The target is the bacterial cupin fold metalloprotein WbuC.

Target sequence: MPDRLPGMLLCARPSLRLTMESHMKKLDVARLASLADEAAHSPRLRMNHNLHQELADPIQRLAIAMEPGTYIRPHRHLQTWELLTSLQGRFVVLNFDDEGTVIARAVLGEETSVLETPVASWHAVLSLDPGAVIFEVKHGPYAPFREEDFAPWSPAVDDVAGQQALMAWYRHAEVGQRWPGR

Starting minibinder sequence: MEKIKPSDIKDEQEAKRLFALYYLRIKELFEKSNSEEVEKEVEEIIYRMDELFAPFPRVRQLLRFIDFYL

Folding the sequences together gives this model.
Amino acid sequence: MPDRLPGMLLCARPSLRLTMESHMKKLDVARLASLADEAAHSPRLRMNHNLHQELADPIQRLAIAMEPGTYIRPHRHLQTWELLTSLQGRFVVLNFDDEGTVIARAVLGEETSVLETPVASWHAVLSLDPGAVIFEVKHGPYAPFREEDFAPWSPAVDDVAGQQALMAWYRHAEVGQRWPGR
Amino acid sequence: MEKIKPSDIKDEQEAKRLFALYYLRIKELFEKSNSEEVEKEVEEIIYRMDELFAPFPRVRQLLRFIDFYL
């Protein structure tokens, strides 16, 4: 019997996974501090700590440390919502319409404790504090970004001045405002 | 990657070409595997690229656009 997939045989896979994930996973205060330090010294100004063991995990859940200088290009995830909370520090989170107008704003770690961006929504994140760490939950499996997942109105990859201007704008952008440097 | 040194790169145009090749390699790694070990391998590549492109600051800063989440 070469094919044992129907219904019964996915059980063998769950038992292997349960063995690998049979303990409590913790993000201790010391680990948050070291993660923030790693991000501050990273060429990308960010570093993640995954609680999911595999990129194929149907639920991605991770901490991401990032610096105020970390550029998060406006982007979307076509297949998932994204639940966000701050573990330390503050973050501006913006949602945009297709034309780059801000349609929602929140500051995690200040007035907002937890938020969720809708499936396929254009969004961006800015750290307001050195050593900040955000926590993210979304549907897996992991999918790397494609070019069409980035907002076409955002500065080009090699436009450093535009990117710095966009990050400065993220900090104060309010609902109804549109990125003027388009 | 271990075979190329910063001094082997003759100009910024060559650095940009090499950056694009390594970035393509990173994308291919994610396409071939869903293992968390891919993320570790990619971080090692990014760390090596940072050292490799140190003489070319315009190319080096492009590393900030390599993102896996959010």
């Amino acid at each position: 019997m070469p094919d044992r997939l129907p219904g019964m045989l996915l059980c063998a896979r769950p038992s292997l996974r349960l063995t690998m994930e049979s303990h409590m996973k913790k993000l201790d205060v010391a680990r948050l501090a070291s993660l923030a330090d790693e991000a501050a010294h990273s060429p990308r100004l960010r570093m993640n700590h995954n609680l999911h063991q595999e990129l194929a995990d149907p639920i991605q859940r991770l901490a991401i440390a990032m610096e105020p200088g970390t550029y998060i290009r406006p982007h979307r995830h076509l297949q998932t919502w994204e639940l966000l909370t701050s573990l330390q520090g503050r973050f501006v989170v913006l949602n945009f319409d297709d034309e780059g107008t801000v349609i929602a704003r929140a500051v995690l770690g200040e007035e907002t404790s937890v938020l969720e961006t809708p499936v396929a929504s254009w969004h961006a994140v800015l750290s307001l504090d050195p050593g900040a760490v955000i926590f993210e939950v979304k549907h897996g499996p992991y999918a790397p970004f494609r070019e069409e997942d980035f907002a076409p109105w955002s500065p080009a990859v090699d436009d450093v001045a535009g990117q710095q201007a966009l990050m400065a704008w993220y900090r104060h952008a309010e609902v109804g405002q549109r990125w003027p440097g388009r | 990657m271990e075979k190329i040194k910063p001094s082997d790169i003759k100009d910024e145009q060559e650095a940009k070409r090499l950056f694009a090749l390594y970035y393509l390699r990173i994308k291919e790694l994610f396409e071939k595997s869903n293992s968390e070990e891919v993320e570790k391998e990619v971080e090692e590549i990014i760390y090596r690229m940072d050292e490799l492109f140190a003489p070319f600051p315009r190319v080096r800063q492009l590393l900030r656009f390599i993102d896996f989440y959010l």

Every structure and binding effect described here is a computational prediction, not a measurement.

Against the starting design, which serves as the initial baseline, Phe65→Tyr likely loses on predicted binding. In binder helix 3, Phe65 rests against target Tyr71, Val157 and Gln163. Tyrosine exchanges the Gln163 contact for target Arg73, and its hydroxyl gains no hydrogen bond to the target, which may make the added polarity a cost.

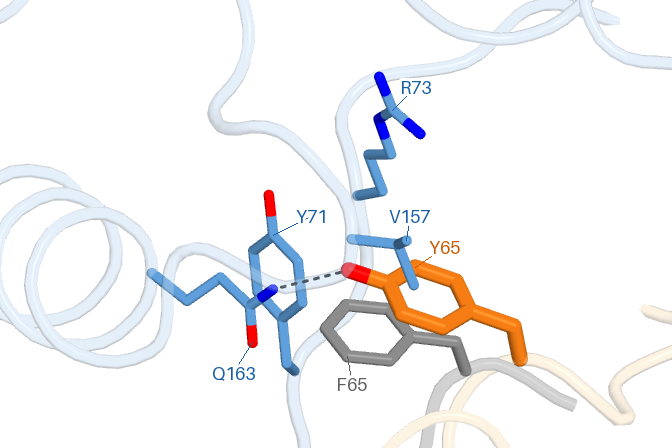
Phe65→Tyr with target Tyr71, Arg73, Val157 and Gln163, showing the old side chain in gray, the new in orange and target residues in blue. Here and below, any dashes link polar atoms that lie close in one sampled model; some don't hold up in repeat predictions, and the text doesn't count them.

In this model, Glu36→Ile appears to leave the binder better at binding the target. The helix 2 glutamate only grazes target Asn50, His52, Gln53 and Leu55. Isoleucine settles against target His52, Gln53 and Glu54, with a backbone-to-backbone hydrogen bond to Gln53. Removing the charge may let this loop approach more closely. The mutation joins the baseline.

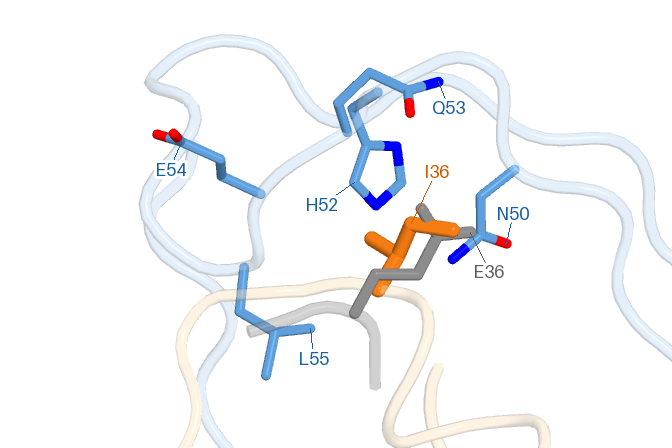
Glu36→Ile with target Asn50, His52, Gln53, Glu54 and Leu55.

Predicted binding by the Ile66→Met candidate trails that of the baseline. In the binder's C-terminal tail, Ile66 lies against target Arg44 and hydrogen-bonds to it through the backbone. Methionine merely brushes target Val157, and the salt bridge from binder Asp67 to target Arg46 disappears. The stiffer, branched isoleucine may help position the tail.

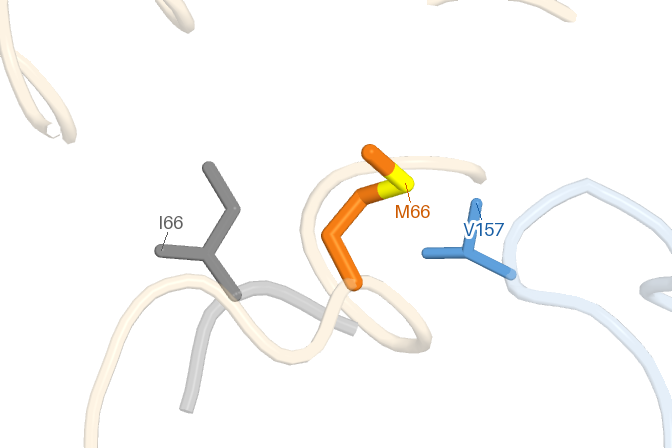
Ile66→Met with target Val157, the old binder superimposed on the new pose.

The Leu70→Tyr candidate's modelled engagement with the target likely fades. The terminal leucine nestles among target Ile64, Met66 and Ile72, while its backbone hydrogen-bonds to target His75, His77, His123 and Glu136. Tyrosine instead sits by target Arg44 and Asn48, hydrogen-bonding to the arginine. It is probably too large or polar for the pocket.

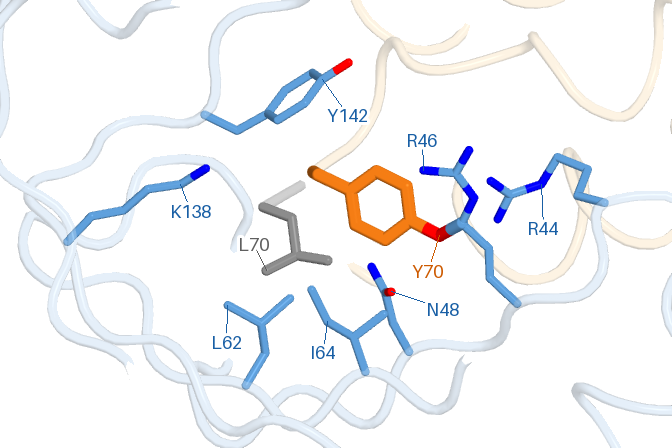
Leu70→Tyr with target residues including Arg44, Asn48 and Ile64, the old binder superimposed on the new pose.

With Phe65→Gly, predicted binding improves over the baseline. The ring's contacts vanish, leaving only a faint touch on target Tyr71, but binder Arg64 gains a backbone-to-backbone hydrogen bond with that tyrosine and binder Leu70 reaches target Val125. Since tyrosine fares worse at this position, less bulk or more backbone freedom may help the tail settle. Gly65 is carried forward.

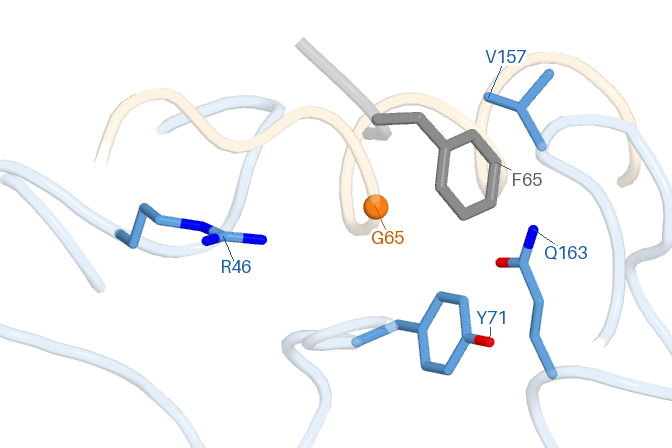
Phe65→Gly with target Arg46, Tyr71, Val157 and Gln163.

Against this baseline, Arg64→Asn likely loses on computed binding. The helix 3 arginine leans on target Arg44 and Leu45 besides bonding to Tyr71. Asparagine hydrogen-bonds to target Arg46 and the backbones of Gly69 and Tyr71, and touches Thr70, while binder Leu62 loses target Val160. Here the new bonds apparently fail to repay the lost packing.

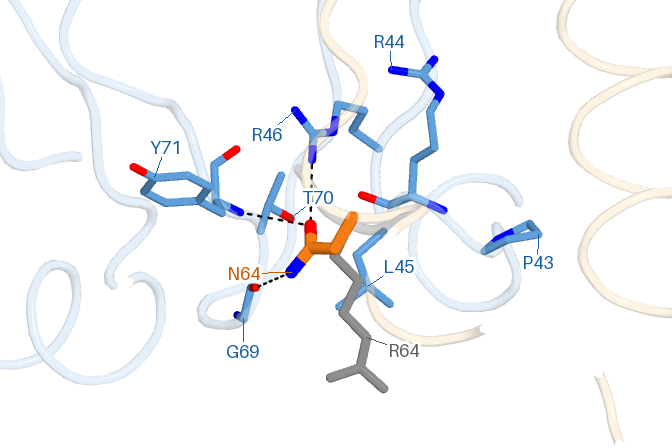
Arg64→Asn with target Pro43 through Arg46 and Gly69 through Tyr71.

In the model, Phe30→Trp appears to leave the binder no better or worse at binding. This helix 1 position keeps target Tyr142 and trades Pro144 for Leu55, suggesting that either aromatic ring can cover this hydrophobic patch. Phe30 stays.

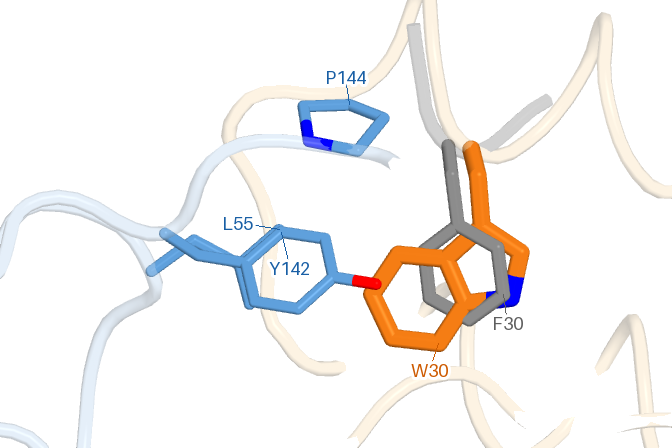
Phe30→Trp with target Leu55, Tyr142 and Pro144.

Computed binding by the Leu63→Tyr candidate falls far behind that of the baseline. The helix 3 leucine touches target Pro43, and tyrosine adds Arg44. However, backbone hydrogen bonds from binder Arg64 to target Tyr71 and from binder Phe68 to target Tyr142 are lost, so the larger ring may displace the neighboring chain.

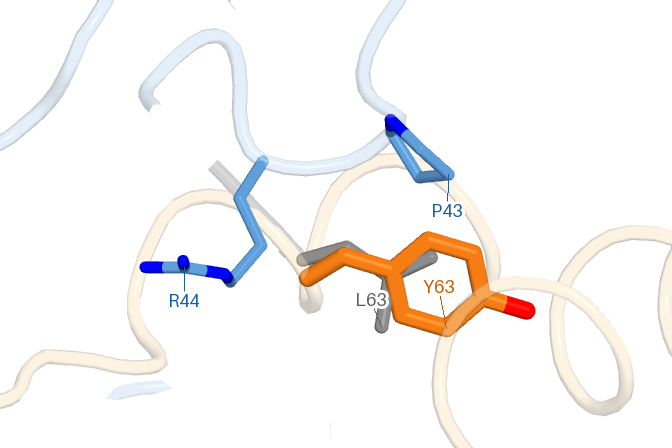
Leu63→Tyr with target Pro43 and Arg44.

The Leu63→Val candidate's predicted engagement likely weakens. Valine loses target Pro43 and scarcely reaches Arg44, while binder Leu62 and Arg64 lose target Val160 and Leu45, respectively. Taken with the tyrosine result, this suggests that leucine's size and shape suit the position.

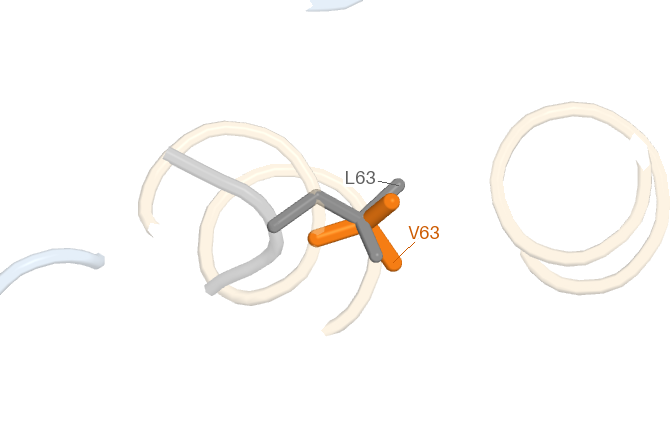
Leu63→Val, the old binder superimposed on the new pose, with no target residue near enough to draw.

With Tyr23→Leu/Ile36→Thr/Tyr47→Asp, predicted binding holds steady. In helix 1, Leu23 largely gives up the tyrosine's contact with target Val157. Thr36 stays against the target loop and hydrogen-bonds to the backbone of its Gln53, while position 47 in helix 2 skims target Pro43 either way. Gains and losses may cancel, and none of the mutations is kept.

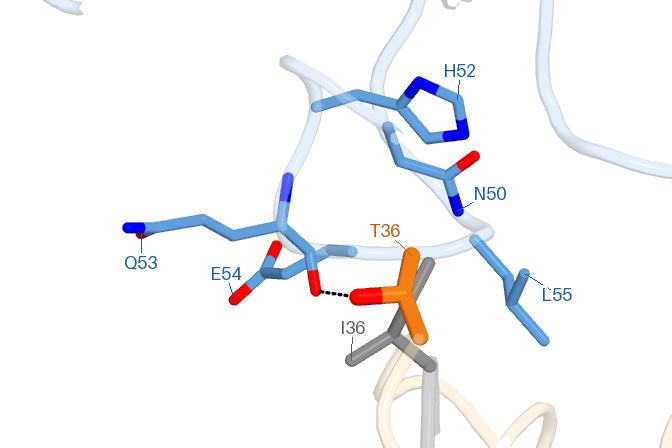
Ile36→Thr with target Asn50, His52, Gln53, Glu54 and Leu55.

Against the baseline, Leu62→Met/Arg64→Asn/Asp67→Asn likely wins on predicted binding. In helix 3, Met62 keeps target Asp158 and exchanges Val160 for Val157. Asn64 again bonds to target Arg46, Gly69 and Tyr71. In the tail, Asn67 replaces the salt bridge to target Arg46 with a hydrogen bond and retains Phe145. Because Asn64 alone is unfavorable, the gain seems to need one or both of its companions, whose roles cannot be separated. All three enter the baseline.

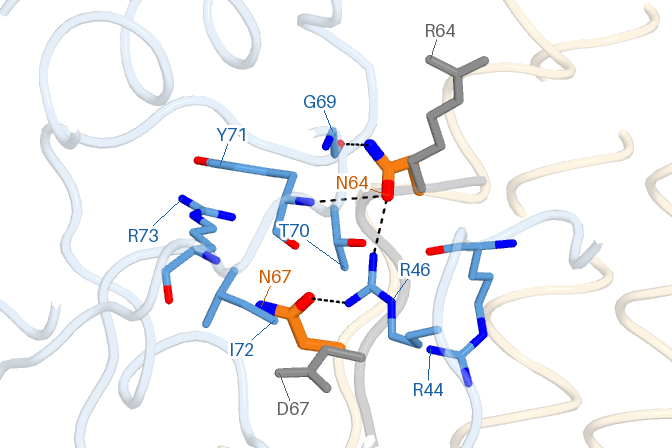
Arg64→Asn/Asp67→Asn with target Arg44, Arg46 and Gly69 through Arg73.

In this model, Asp50→Lys appears to leave the binder far worse at binding. Both helix 2 side chains touch target Pro43, but with lysine, binder Asn64 and Asn67 lose their hydrogen bonds to target Arg46. A positive charge may be poorly tolerated near the target segment bearing Arg44 and Arg46.

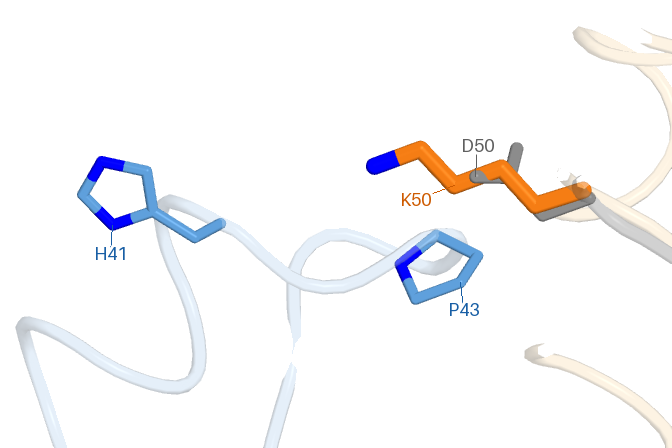
Asp50→Lys with target His41 and Pro43.

Predicted binding by the Asn34→Val/Met62→Ser/Tyr69→Lys candidate trails the baseline by a wide margin, and the pose shifts. In the loop after helix 1, Val34 loses the asparagine's backbone bonds to target Leu55 and Ala56. Ser62 leaves target Val157 and Asp158, and Lys69 abandons the tail tyrosine's seat among target Leu62, Ile64, Glu136 and Tyr142. Any of these losses could contribute.

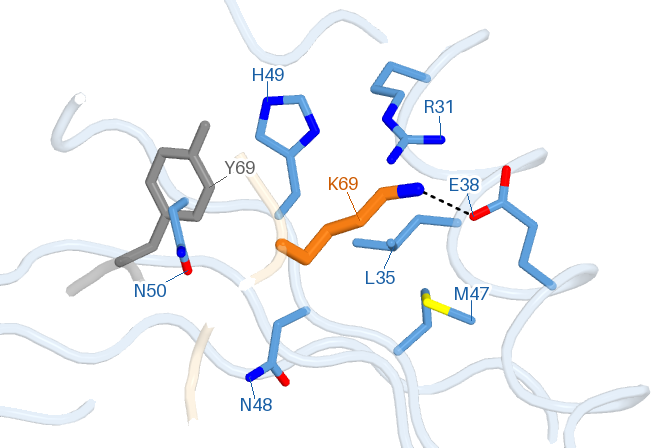
Tyr69→Lys with target residues including Met47, Asn48 and Asn50, the old binder superimposed on the new pose.

The Glu43→Asp candidate's computed engagement likely remains steady. Shortening this helix 2 side chain removes its salt bridge to target Arg44 and leaves no lasting contact, implying that the bridge contributes little. The baseline keeps Glu43.

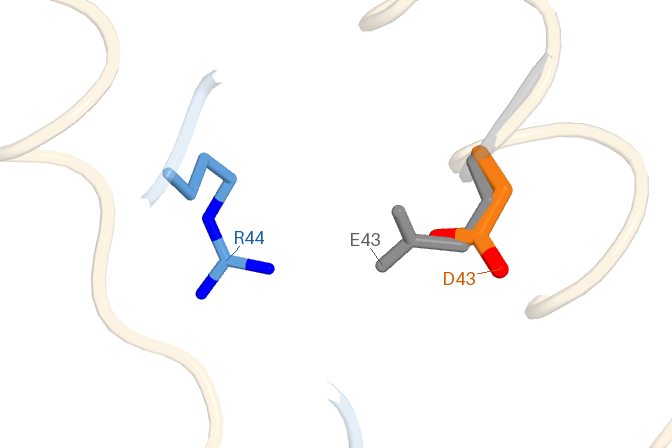
Glu43→Asp with target Arg44.

With Asn34→Val/Ile36→Glu/Asn64→Pro, predicted binding deteriorates sharply and the binder shifts on the target. Val34 moves from target Leu55 and Ala56 to Tyr142 and Pro144. Glu36 undoes an earlier favorable mutation and loses a backbone bond to target Glu54. Pro64, which cannot donate hydrogen bonds, replaces the asparagine's network with a contact to target Leu45. The individual effects are unresolved.

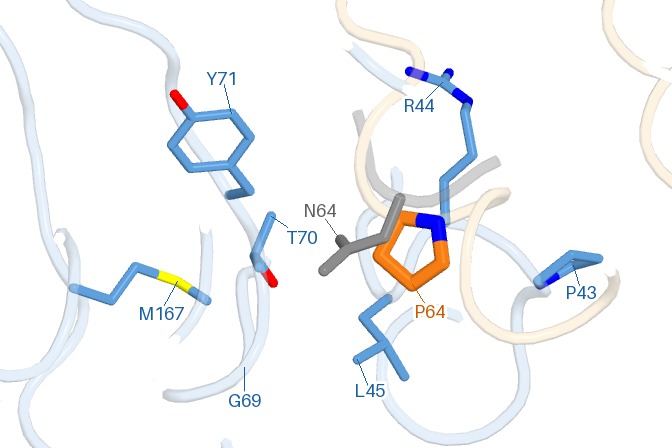
Asn64→Pro with target residues including Leu45, Gly69, Thr70 and Tyr71.

Against the baseline, Asn34→Val/Tyr47→Gly/Asp50→Asn likely ties on predicted binding. Val34 loses the backbone bonds but lies against target Leu55, Tyr142 and Pro144. Gly47 relinquishes target Pro43, which Asn50 still touches. The tie suggests that Val34 alone does not explain the earlier large losses, and that position 50 need not be negative. The baseline is unchanged.

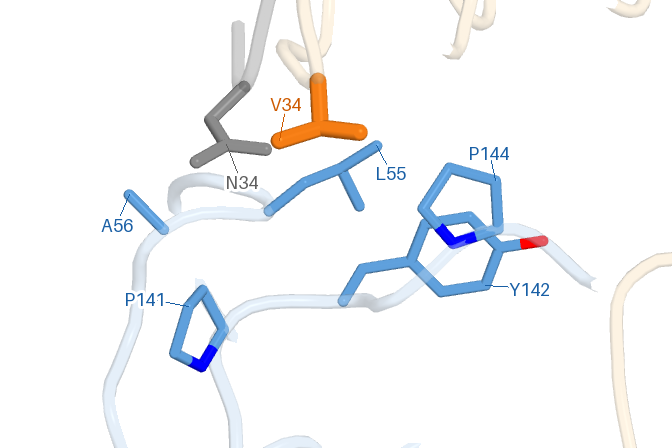
Asn34→Val with target Leu55, Ala56, Pro141, Tyr142 and Pro144.

In the model, Leu29→Val/Ile46→Gln/Asn67→Trp appears to leave the binder much worse at binding. Position 29 in helix 1 has no stable target contact either way. In helix 2, Gln46 loses most of the isoleucine's packing against target Pro43 and Arg44. Trp67 spreads across target Arg46, Ile72, Arg73, His75, Phe145 and Phe150 but lacks the hydrogen bond to Arg46. Lost packing, the missing bond or a change within the binder could be responsible, and the mutations are not retained.

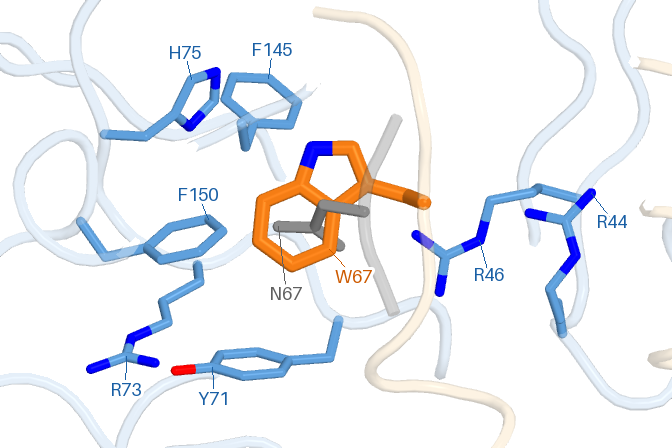
Asn67→Trp with target residues including Arg46, Arg73, His75, Phe145 and Phe150.

The best design overall carries Glu36→Ile/Leu62→Met/Arg64→Asn/Phe65→Gly/Asp67→Asn. It is predicted to bind far better than the starting design, with a confidently modelled interface.

Final sequence: MEKIKPSDIKDEQEAKRLFALYYLRIKELFEKSNSIEVEKEVEEIIYRMDELFAPFPRVRQMLNGINFYL

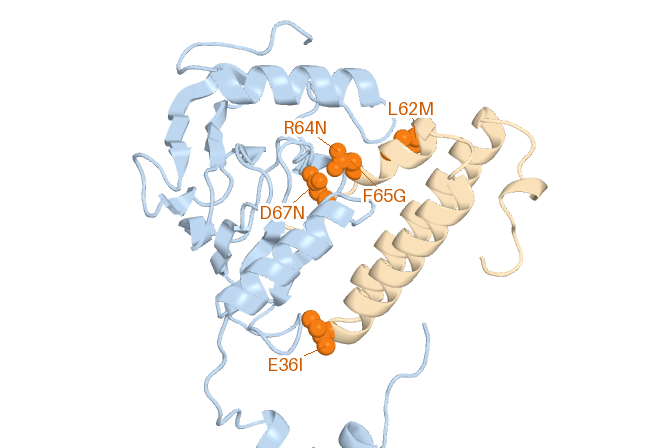
The final complex, with the target in pale blue, the binder in pale orange and side chains that differ from the start as orange spheres.

The predictions favor a binder whose tail reaches into the target's histidine-lined pocket. Binder Leu70 fits the hydrophobic part, branched Ile66 holds against target Arg44, and aromatic Tyr69 lies beside target Leu62 and Ile64, although its importance is not isolated. Just upstream, they favor leucine at 63, glycine at 65, and Met62, Asn64 and Asn67 as a set, with both amides bonding to target Arg46. Farther out, they favor an uncharged residue such as isoleucine at binder position 36, and accept either phenylalanine or tryptophan at 30. Binder positions 34, 43 and 47 appear more tolerant.

The predictions disfavor tyrosine at binder positions 63, 65 and 70, valine at 63, methionine at 66 and a positive lysine at 50. Serine at 62, proline at 64, tryptophan at 67, lysine at 69 and glutamine at 46 also warrant caution, though each appears only alongside other mutations.